# Reading a minibinder interface on a SocA domain protein

The surface in question was built mostly from helices, with short stretches of loop, and mixed aromatic and aliphatic side chains with polar and charged ones. It belongs to a type II toxin-antitoxin system antitoxin SocA domain-containing protein from Halobacteria, and the sequence used may be just one domain. The binder was a 63-residue minibinder with two helices.

Target sequence: MTHSNPQVNLEEKDMRELEEIIIEFLSKYDALYEKRIQKLVFYGEIFTAQHFGERLTNSDFMPYHHGPYSRAVTKAITNLRSNERISINPRRRGQQYTTEEEGGEISESKREWIDQIHEDSKNMGTDGLVDFAKDTWLWQNFDHEENIDFDEYIDQVVPSTQAHYRLYKEDRTPASDSRIDEVLM

Starting binder: MTLLEFAQIPLKTFKKFSKEGEELMKEKIGKSETGKEIIKEHQEYSKKMIEIKKEQIEKYKKR

Co-folded model of the target and the binder:
Amino acid sequence: MTHSNPQVNLEEKDMRELEEIIIEFLSKYDALYEKRIQKLVFYGEIFTAQHFGERLTNSDFMPYHHGPYSRAVTKAITNLRSNERISINPRRRGQQYTTEEEGGEISESKREWIDQIHEDSKNMGTDGLVDFAKDTWLWQNFDHEENIDFDEYIDQVVPSTQAHYRLYKEDRTPASDSRIDEVLM
Amino acid sequence: MTLLEFAQIPLKTFKKFSKEGEELMKEKIGKSETGKEIIKEHQEYSKKMIEIKKEQIEKYKKR
């Protein structure tokens, strides 16, 4: 019996997509610690929710000692190591991860979006990203080690009509508003 | 980069979205009543988010 991580409840398709997103982030840096990977994905979730009313990944996050944390991200890193898509930088103390891949297998619009996240955050230290993450509604409204309810955030703070139009303009199918299809056909 | 500088990023984005609403009225989507409703909702959301982000920035100026 090999249930080494029973609390990761992420569908195989979503785990594969998370892996590609992590590769995309790693491809923009020489190497990253897991702590920074965790913060980049979480920050990406906030920006994706605010801009599109959608999740970037389906990963669960919870408030933890160093800001929001996802067991799914840790599992994805483990999978990427096992498949030799990332490796540990032997020069550095601790486990910094690197990839030889030029990017993940993701859509061009998602690649451009992740590139924007990278460009906006690349000069912010990891501790700064932790501080910023702890000042979000998502951090402040859930208990330590409680899964953060992103759907509650999206339903309560992001109007769906804005998200649907932004998805269409960014060459994405609107999730729930057929009005966009009607007016743009 | 400071927290104050980092917080400017979402404000800039929603200001861009607000400006886009004015241009969208000139495009195909702005020619129908349904399209005008969508653009109005887009503009209202953008204005709301601008105010929320301005409040967050003022909080960081006081830290």

Every structure and every change in binding described here was predicted, and none was measured. Each round made one or more swaps in the parent sequence, meaning the best design up to that point. Swaps always refer to the binder. The first parent was the starting binder, which could not be placed on the target with confidence.

## Round 1: I9Q

With I9Q in the first helix, computed binding went down. The swap traded a branched hydrocarbon for a polar amide, but neither version had a dependable position on the target, so there were no contacts to explain the drop. The starting binder remained the parent.

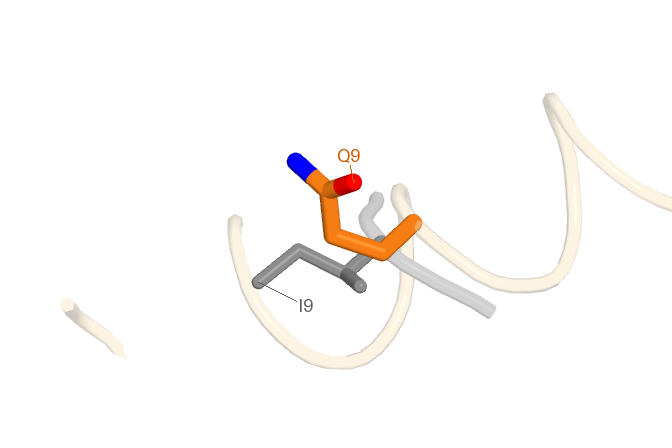
I9Q, with the old binder laid onto the new pose, the old side chain gray and the new one orange; target residues are blue in the close-ups, but none is near enough to appear here. Here and below, any dashes link polar atoms that lie close in one sampled model; some don't hold up in repeat predictions, and the text doesn't count them.

## Round 2: E20D/H42D/M49F

Computed binding went up sharply with E20D/H42D/M49F, and the binder now took a well-defined position. In the first helix, D20 lay against the target's Y168. In the second, D42 touched and hydrogen-bonded to the target's H164, while the ring of F49 rested on the target's Q50. Since the swaps arrived together, none could be credited alone. All three entered the parent sequence.

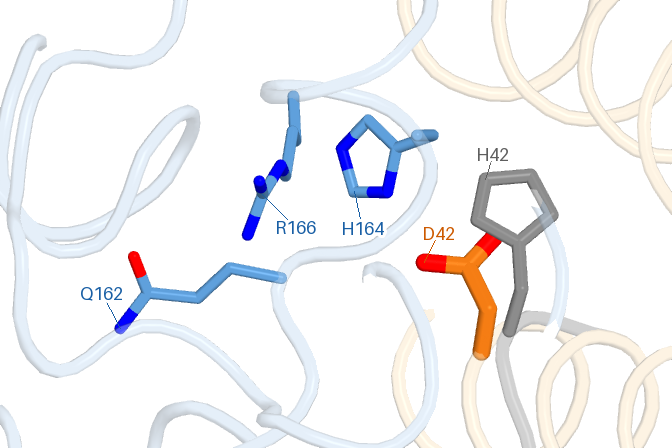
H42D beside target residues Q162, H164 and R166.

## Round 3: Y60A

Y60A sent computed binding far down. Near the end of the second helix, Y60 had leaned on the target's F132 and D135 and made a hydrogen bond to D135. Alanine has neither a ring nor a hydroxyl, and the variant no longer docked convincingly. The tyrosine, which stayed, probably helped secure this end of the binder.

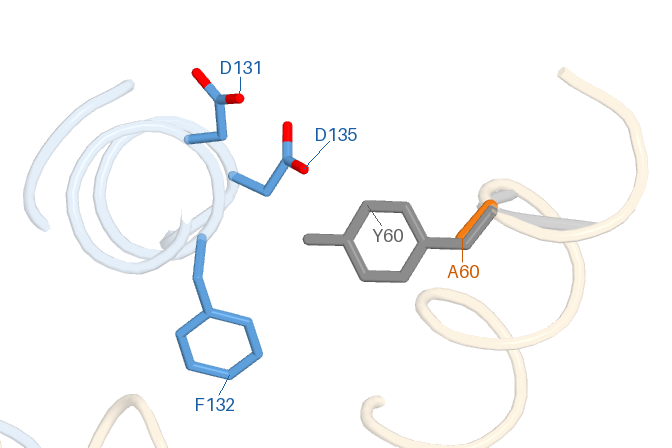
Y60A laid onto the earlier pose, near target residues D131, F132 and D135.

## Round 4: M1S/F49Q/Q56R

The combination M1S/F49Q/Q56R brought computed binding down steeply. M1, at the binder's tip, had touched the target's N123 and M124. In the second helix, F49 had covered the target's Q50, and Q56 had grazed its F132 and D135. The variant's placement became unreliable. Losing two hydrophobic side chains was a plausible cause, but the added charge could also have mattered. The set was discarded.

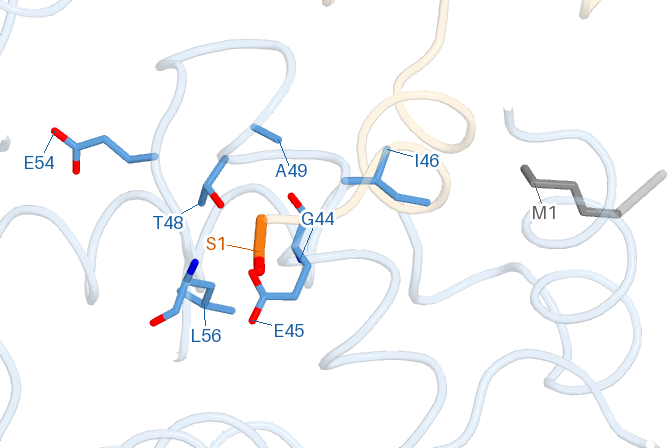
M1S laid onto the earlier pose, with target residues including G44, E45, I46 and T48.

## Round 5: K28I

After K28I, computed binding went down by a wide margin. K28, in the first helix, had only brushed the target's L167 and L184. Isoleucine might seem a natural partner for leucines, yet the variant had no trustworthy pose. Such light contacts did not explain so large a loss, and lysine was retained.

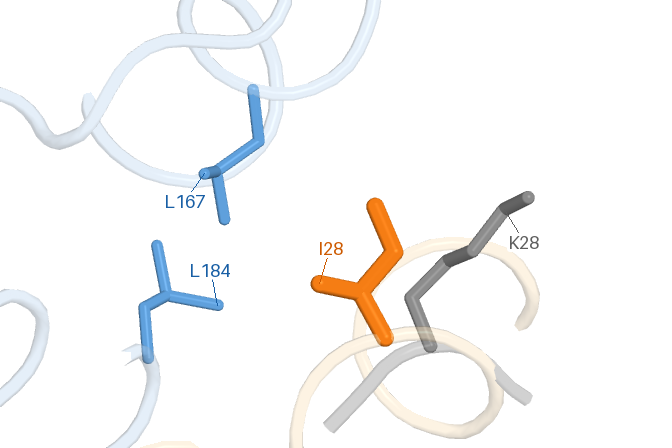
K28I with target residues L167 and L184.

## Round 6: D20I

D20I left computed binding about level. D20 had rested against the target's Y168, whereas I20 found no lasting partner. Elsewhere, the binder's T13 gained contact with the target's D120 and its K16 hydrogen-bonded to the target's Q116, while its Y45 left the target's V157. These changes may have offset one another, and the acid at position 20 seemed dispensable. The parent kept D20.

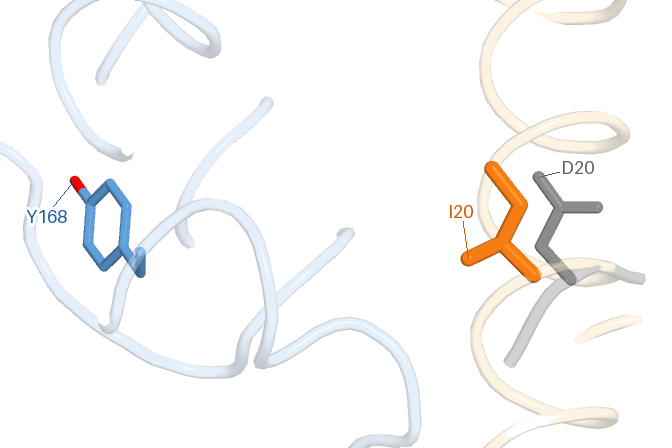
D20I near the target's Y168.

## Round 7: F6Y

Computed binding went down heavily with F6Y. Early in the first helix, F6 had nestled among the target's Y43, M124, L129 and F132, a largely hydrophobic pocket. With tyrosine there, the binder could not be positioned reliably. Tyrosine adds only a hydroxyl, but that group needs space and a hydrogen-bonding partner, and the pocket may have lacked either. F6 stayed.

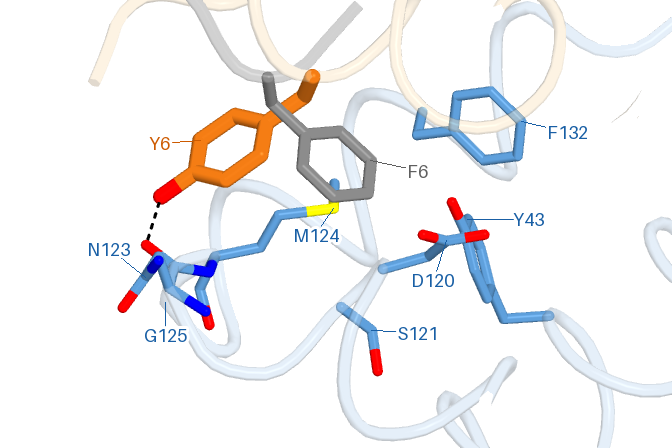
F6Y among target residues including Y43, D120, M124 and F132.

## Round 8: D42H

D42H restored the starting residue, and computed binding went up. D42 had touched and hydrogen-bonded to the target's H164, while H42 merely skimmed the target's S160. The contacts alone did not account for the gain. One possibility is that a charged carboxylate cost more to pull out of water than its hydrogen bond repaid. H42 joined the parent sequence, showing that a winning combination can contain a swap worth undoing.

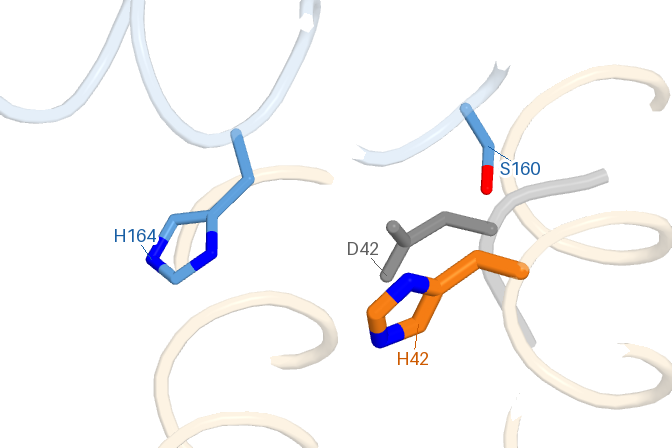
D42H with target residues S160 and H164.

## Round 9: P10Q

With P10Q, computed binding went up. P10, within the first helix, had made glancing contact with the target's Y43, D120 and F132, whereas Q10 settled against Y43. The binder's M1 also gained a backbone-to-backbone hydrogen bond with the target's N123, and F6 reached the target's D120 and S121, although Y60 no longer leaned on D135.

Proline lacks the backbone NH that a regular helix needs, so replacing it may have let the start of this helix seat more closely. Q10 was carried forward.

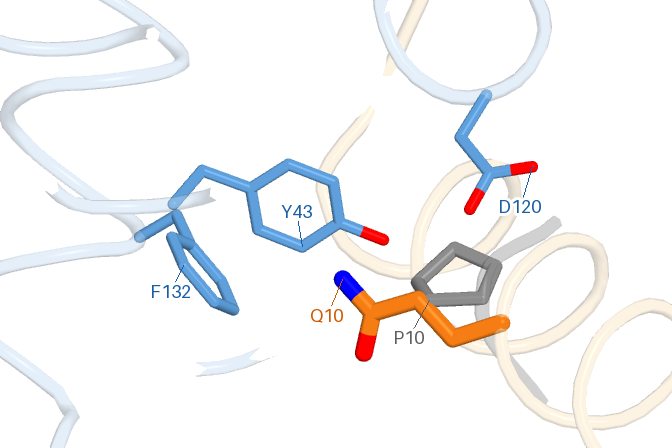
P10Q beside target residues Y43, D120 and F132.

## Round 10: F14N/K16Q/S32Y

F14N/K16Q/S32Y drove computed binding far down. In the first helix, N14 replaced the ring contact of F14 with a hydrogen bond to the same target residue, H51, and Q16 lost the hydrogen bond from K16 to the target's Q116. In the loop, S32 had grazed the target's V183, but Y32 held no regular contact.

The binder also shifted, separating its K28, I29 and T34 from the target's L184, V183 and R179, respectively. The loss could not be assigned to one swap, and none was kept.

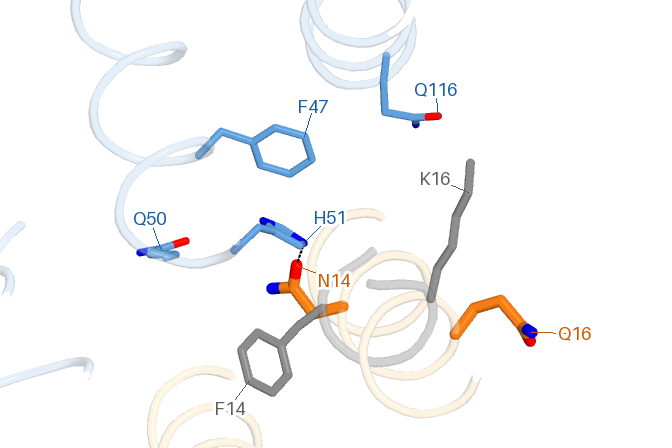
F14N and K16Q with target residues F47, Q50, H51 and Q116.

## Round 11: F17L

Computed binding went a long way down with F17L. From the middle of the first helix, F17 had pressed against the target's F47, F52 and Q116. Leucine is also hydrophobic but differs in size and shape, and the variant had no convincing placement. It may have fitted this aromatic patch poorly. The parent was unchanged.

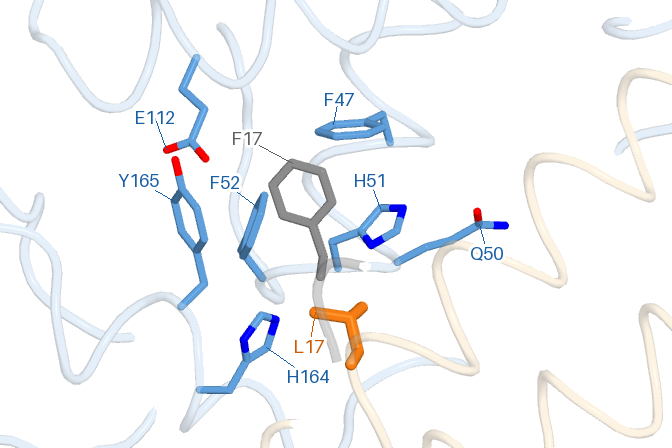
F17L laid onto the earlier pose, near target residues including F47, H51 and F52.

## Round 12: R63F

R63F, at the binder's C-terminus, took computed binding down sharply. R63 had lightly touched the target's D135, and F63 made no persistent contact. The binder moved, with L3, T13 and F17 losing the target's D131, D120 and F47, respectively. A positive side chain suits a neighboring aspartate, so arginine may have helped orient the binder more than its slight contact suggested. It was retained.

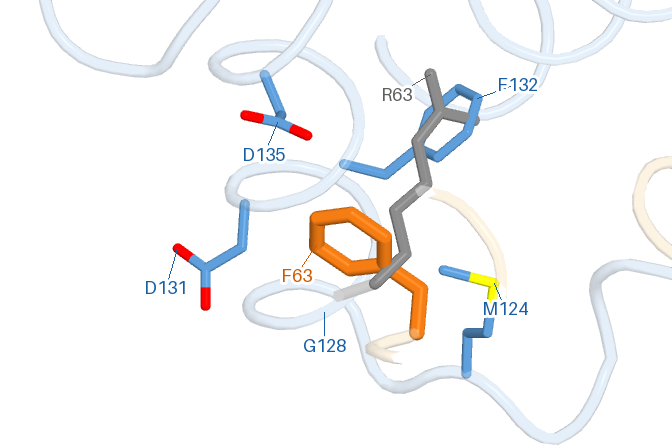
R63F, with the old binder laid onto the new pose, near target residues including D131, F132 and D135.

## Round 13: H42R

When H42R was tried, computed binding went down. In the current parent, H42 lay against the target's T161 and H164. The longer arginine instead hydrogen-bonded to the backbone of the target's H51. The binder's F17 exchanged the target's F47 and F52 for W113, T13 picked up F47, and F6 lost D120.

The new bond apparently did not repay this rearrangement. Histidine stayed, having now outperformed both an acidic and a strongly basic replacement.

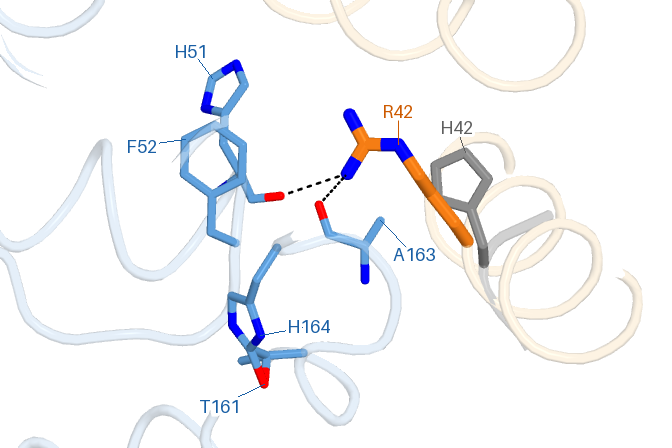
H42R among target residues including H51, T161 and H164.

## Round 14: L24I

Computed binding went up with L24I. In the first helix, L24 had just reached the target's H164 and L167, while I24 sat firmly against L167. The binder's K28 also moved from the target's L184 to L167. Leucine and isoleucine have the same atoms but branch differently, so a closer fit around L167 was the likely benefit. I24 became part of the parent sequence.

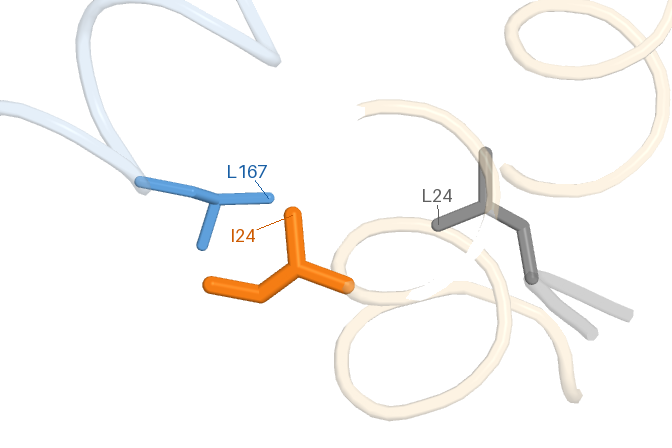
L24I beside the target's L167, with the old binder laid onto the new pose.

## Round 15: F17I

F17I made little difference to computed binding. I17 preserved the contacts of F17 with the target's F47, H51 and F52 but lost Q116, and the binder's Q10 parted from the target's Y43. An aromatic ring was evidently not essential here. The contrast with leucine might reflect branching, though F17L had been tested before I24 arrived. With nothing gained, F17 stayed.

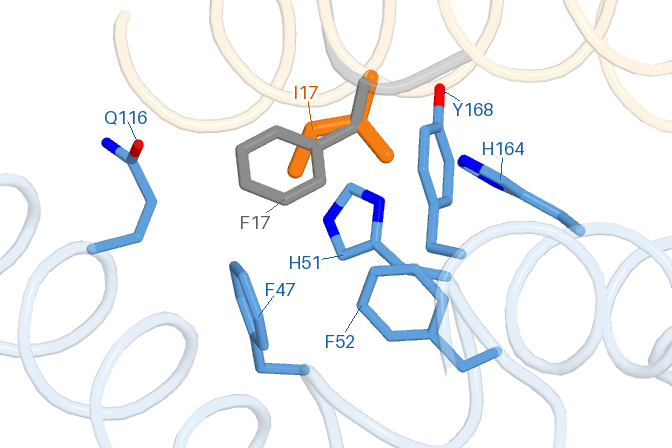
F17I among target residues including F47, H51, F52 and Q116.

## Round 16: F49M

Computed binding held roughly steady with F49M, a return to the starting residue. Both side chains lay against the target's Q50. The variant added a hydrogen bond from the binder's K53 to Q50 and restored the close contact between Y60 and the target's D135, without a net benefit. Either large nonpolar residue seemed adequate, and the parent kept F49.

Each swap from round 2 had now been replaced singly without a predicted loss, leaving that early jump unexplained by any one side chain.

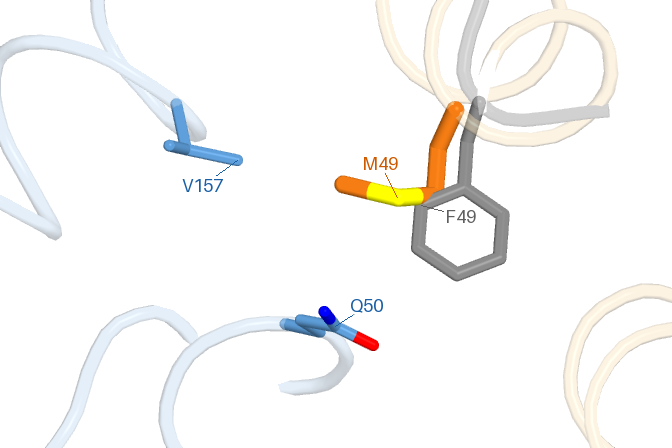
F49M with target residues Q50 and V157.

## Round 17: F6M/T13S/I24A

With F6M/T13S/I24A, all in the first helix, computed binding went down. M6 kept much of the pocket around F6 but lost the target's D120 and L129. S13 retained the target's Q116 while giving up F47 and D120, including the hydrogen bond to D120. A24 touched the target's Y168 instead of L167.

Elsewhere, the binder's Q10 hydrogen-bonded to the target's Y43, F17 reached its E112, and K28 bonded to the backbone of its L167, while Y45 lost its T161. Smaller side chains probably filled the interface less well, although their separate effects were unknown. The swaps were not adopted.

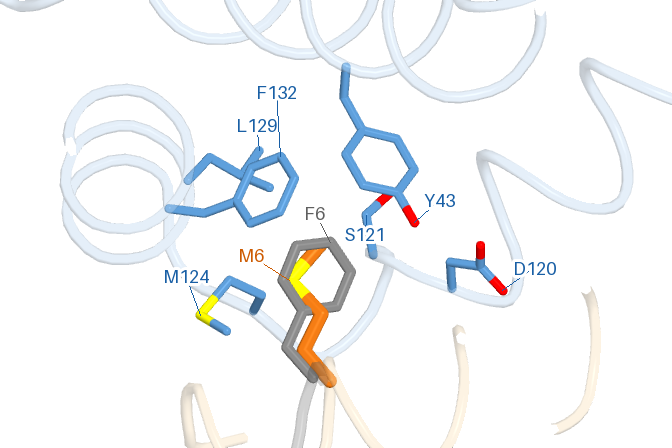
F6M among target residues Y43, D120, S121, M124, L129 and F132.

## What this target wants from a binder

The best design was the one from round 14, differing from the start by P10Q/E20D/L24I/M49F. Its computed binding was far above the starting binder's, and its interface was predicted with confidence.

Final binder: MTLLEFAQIQLKTFKKFSKDGEEIMKEKIGKSETGKEIIKEHQEYSKKFIEIKKEQIEKYKKR

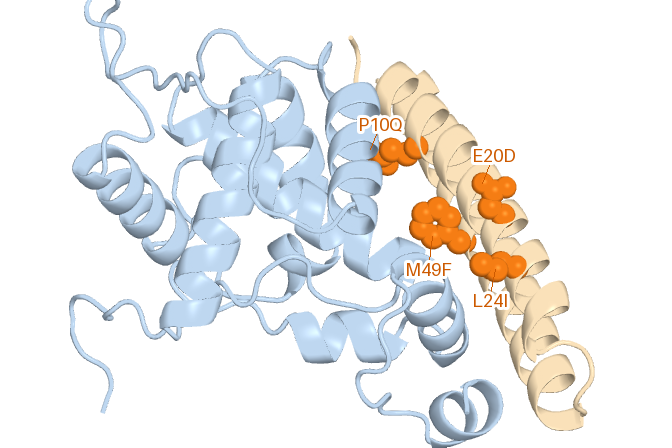
The final complex, with the target pale blue, the binder pale orange and side chains that differ from the start shown as orange spheres.

Along the binder's first helix, the predictions favor carefully shaped nonpolar side chains: F6 in the pocket lined by the target's Y43, M124, L129 and F132, phenylalanine or isoleucine at 17 against its F47, H51 and F52, and I24 against its L167. They also favor glutamine over proline at 10, beside the target's Y43. T13 and F14 contacted the target's D120 and H51, respectively, but were changed only alongside other residues.

On the second helix and tail, the predictions favor histidine at 42 near the target's S160, phenylalanine or methionine at 49 over its Q50, and Y60 and R63, which formed a hydrogen bond and a salt bridge with its D135. The final model also placed the binder's I38 against the target's I180 and V183, Y45 against its V157, V158 and T161, and E37 and E41 in salt bridges with its R179, though no swap tested these positions.

The predictions argue against tyrosine at 6, glutamine at 9, leucine at 17, isoleucine at 28, aspartate or arginine at 42, alanine at 60 and phenylalanine at 63. Overall, they favor a close fit and well-placed polar groups over simply adding hydrophobic surface or another hydrogen bond.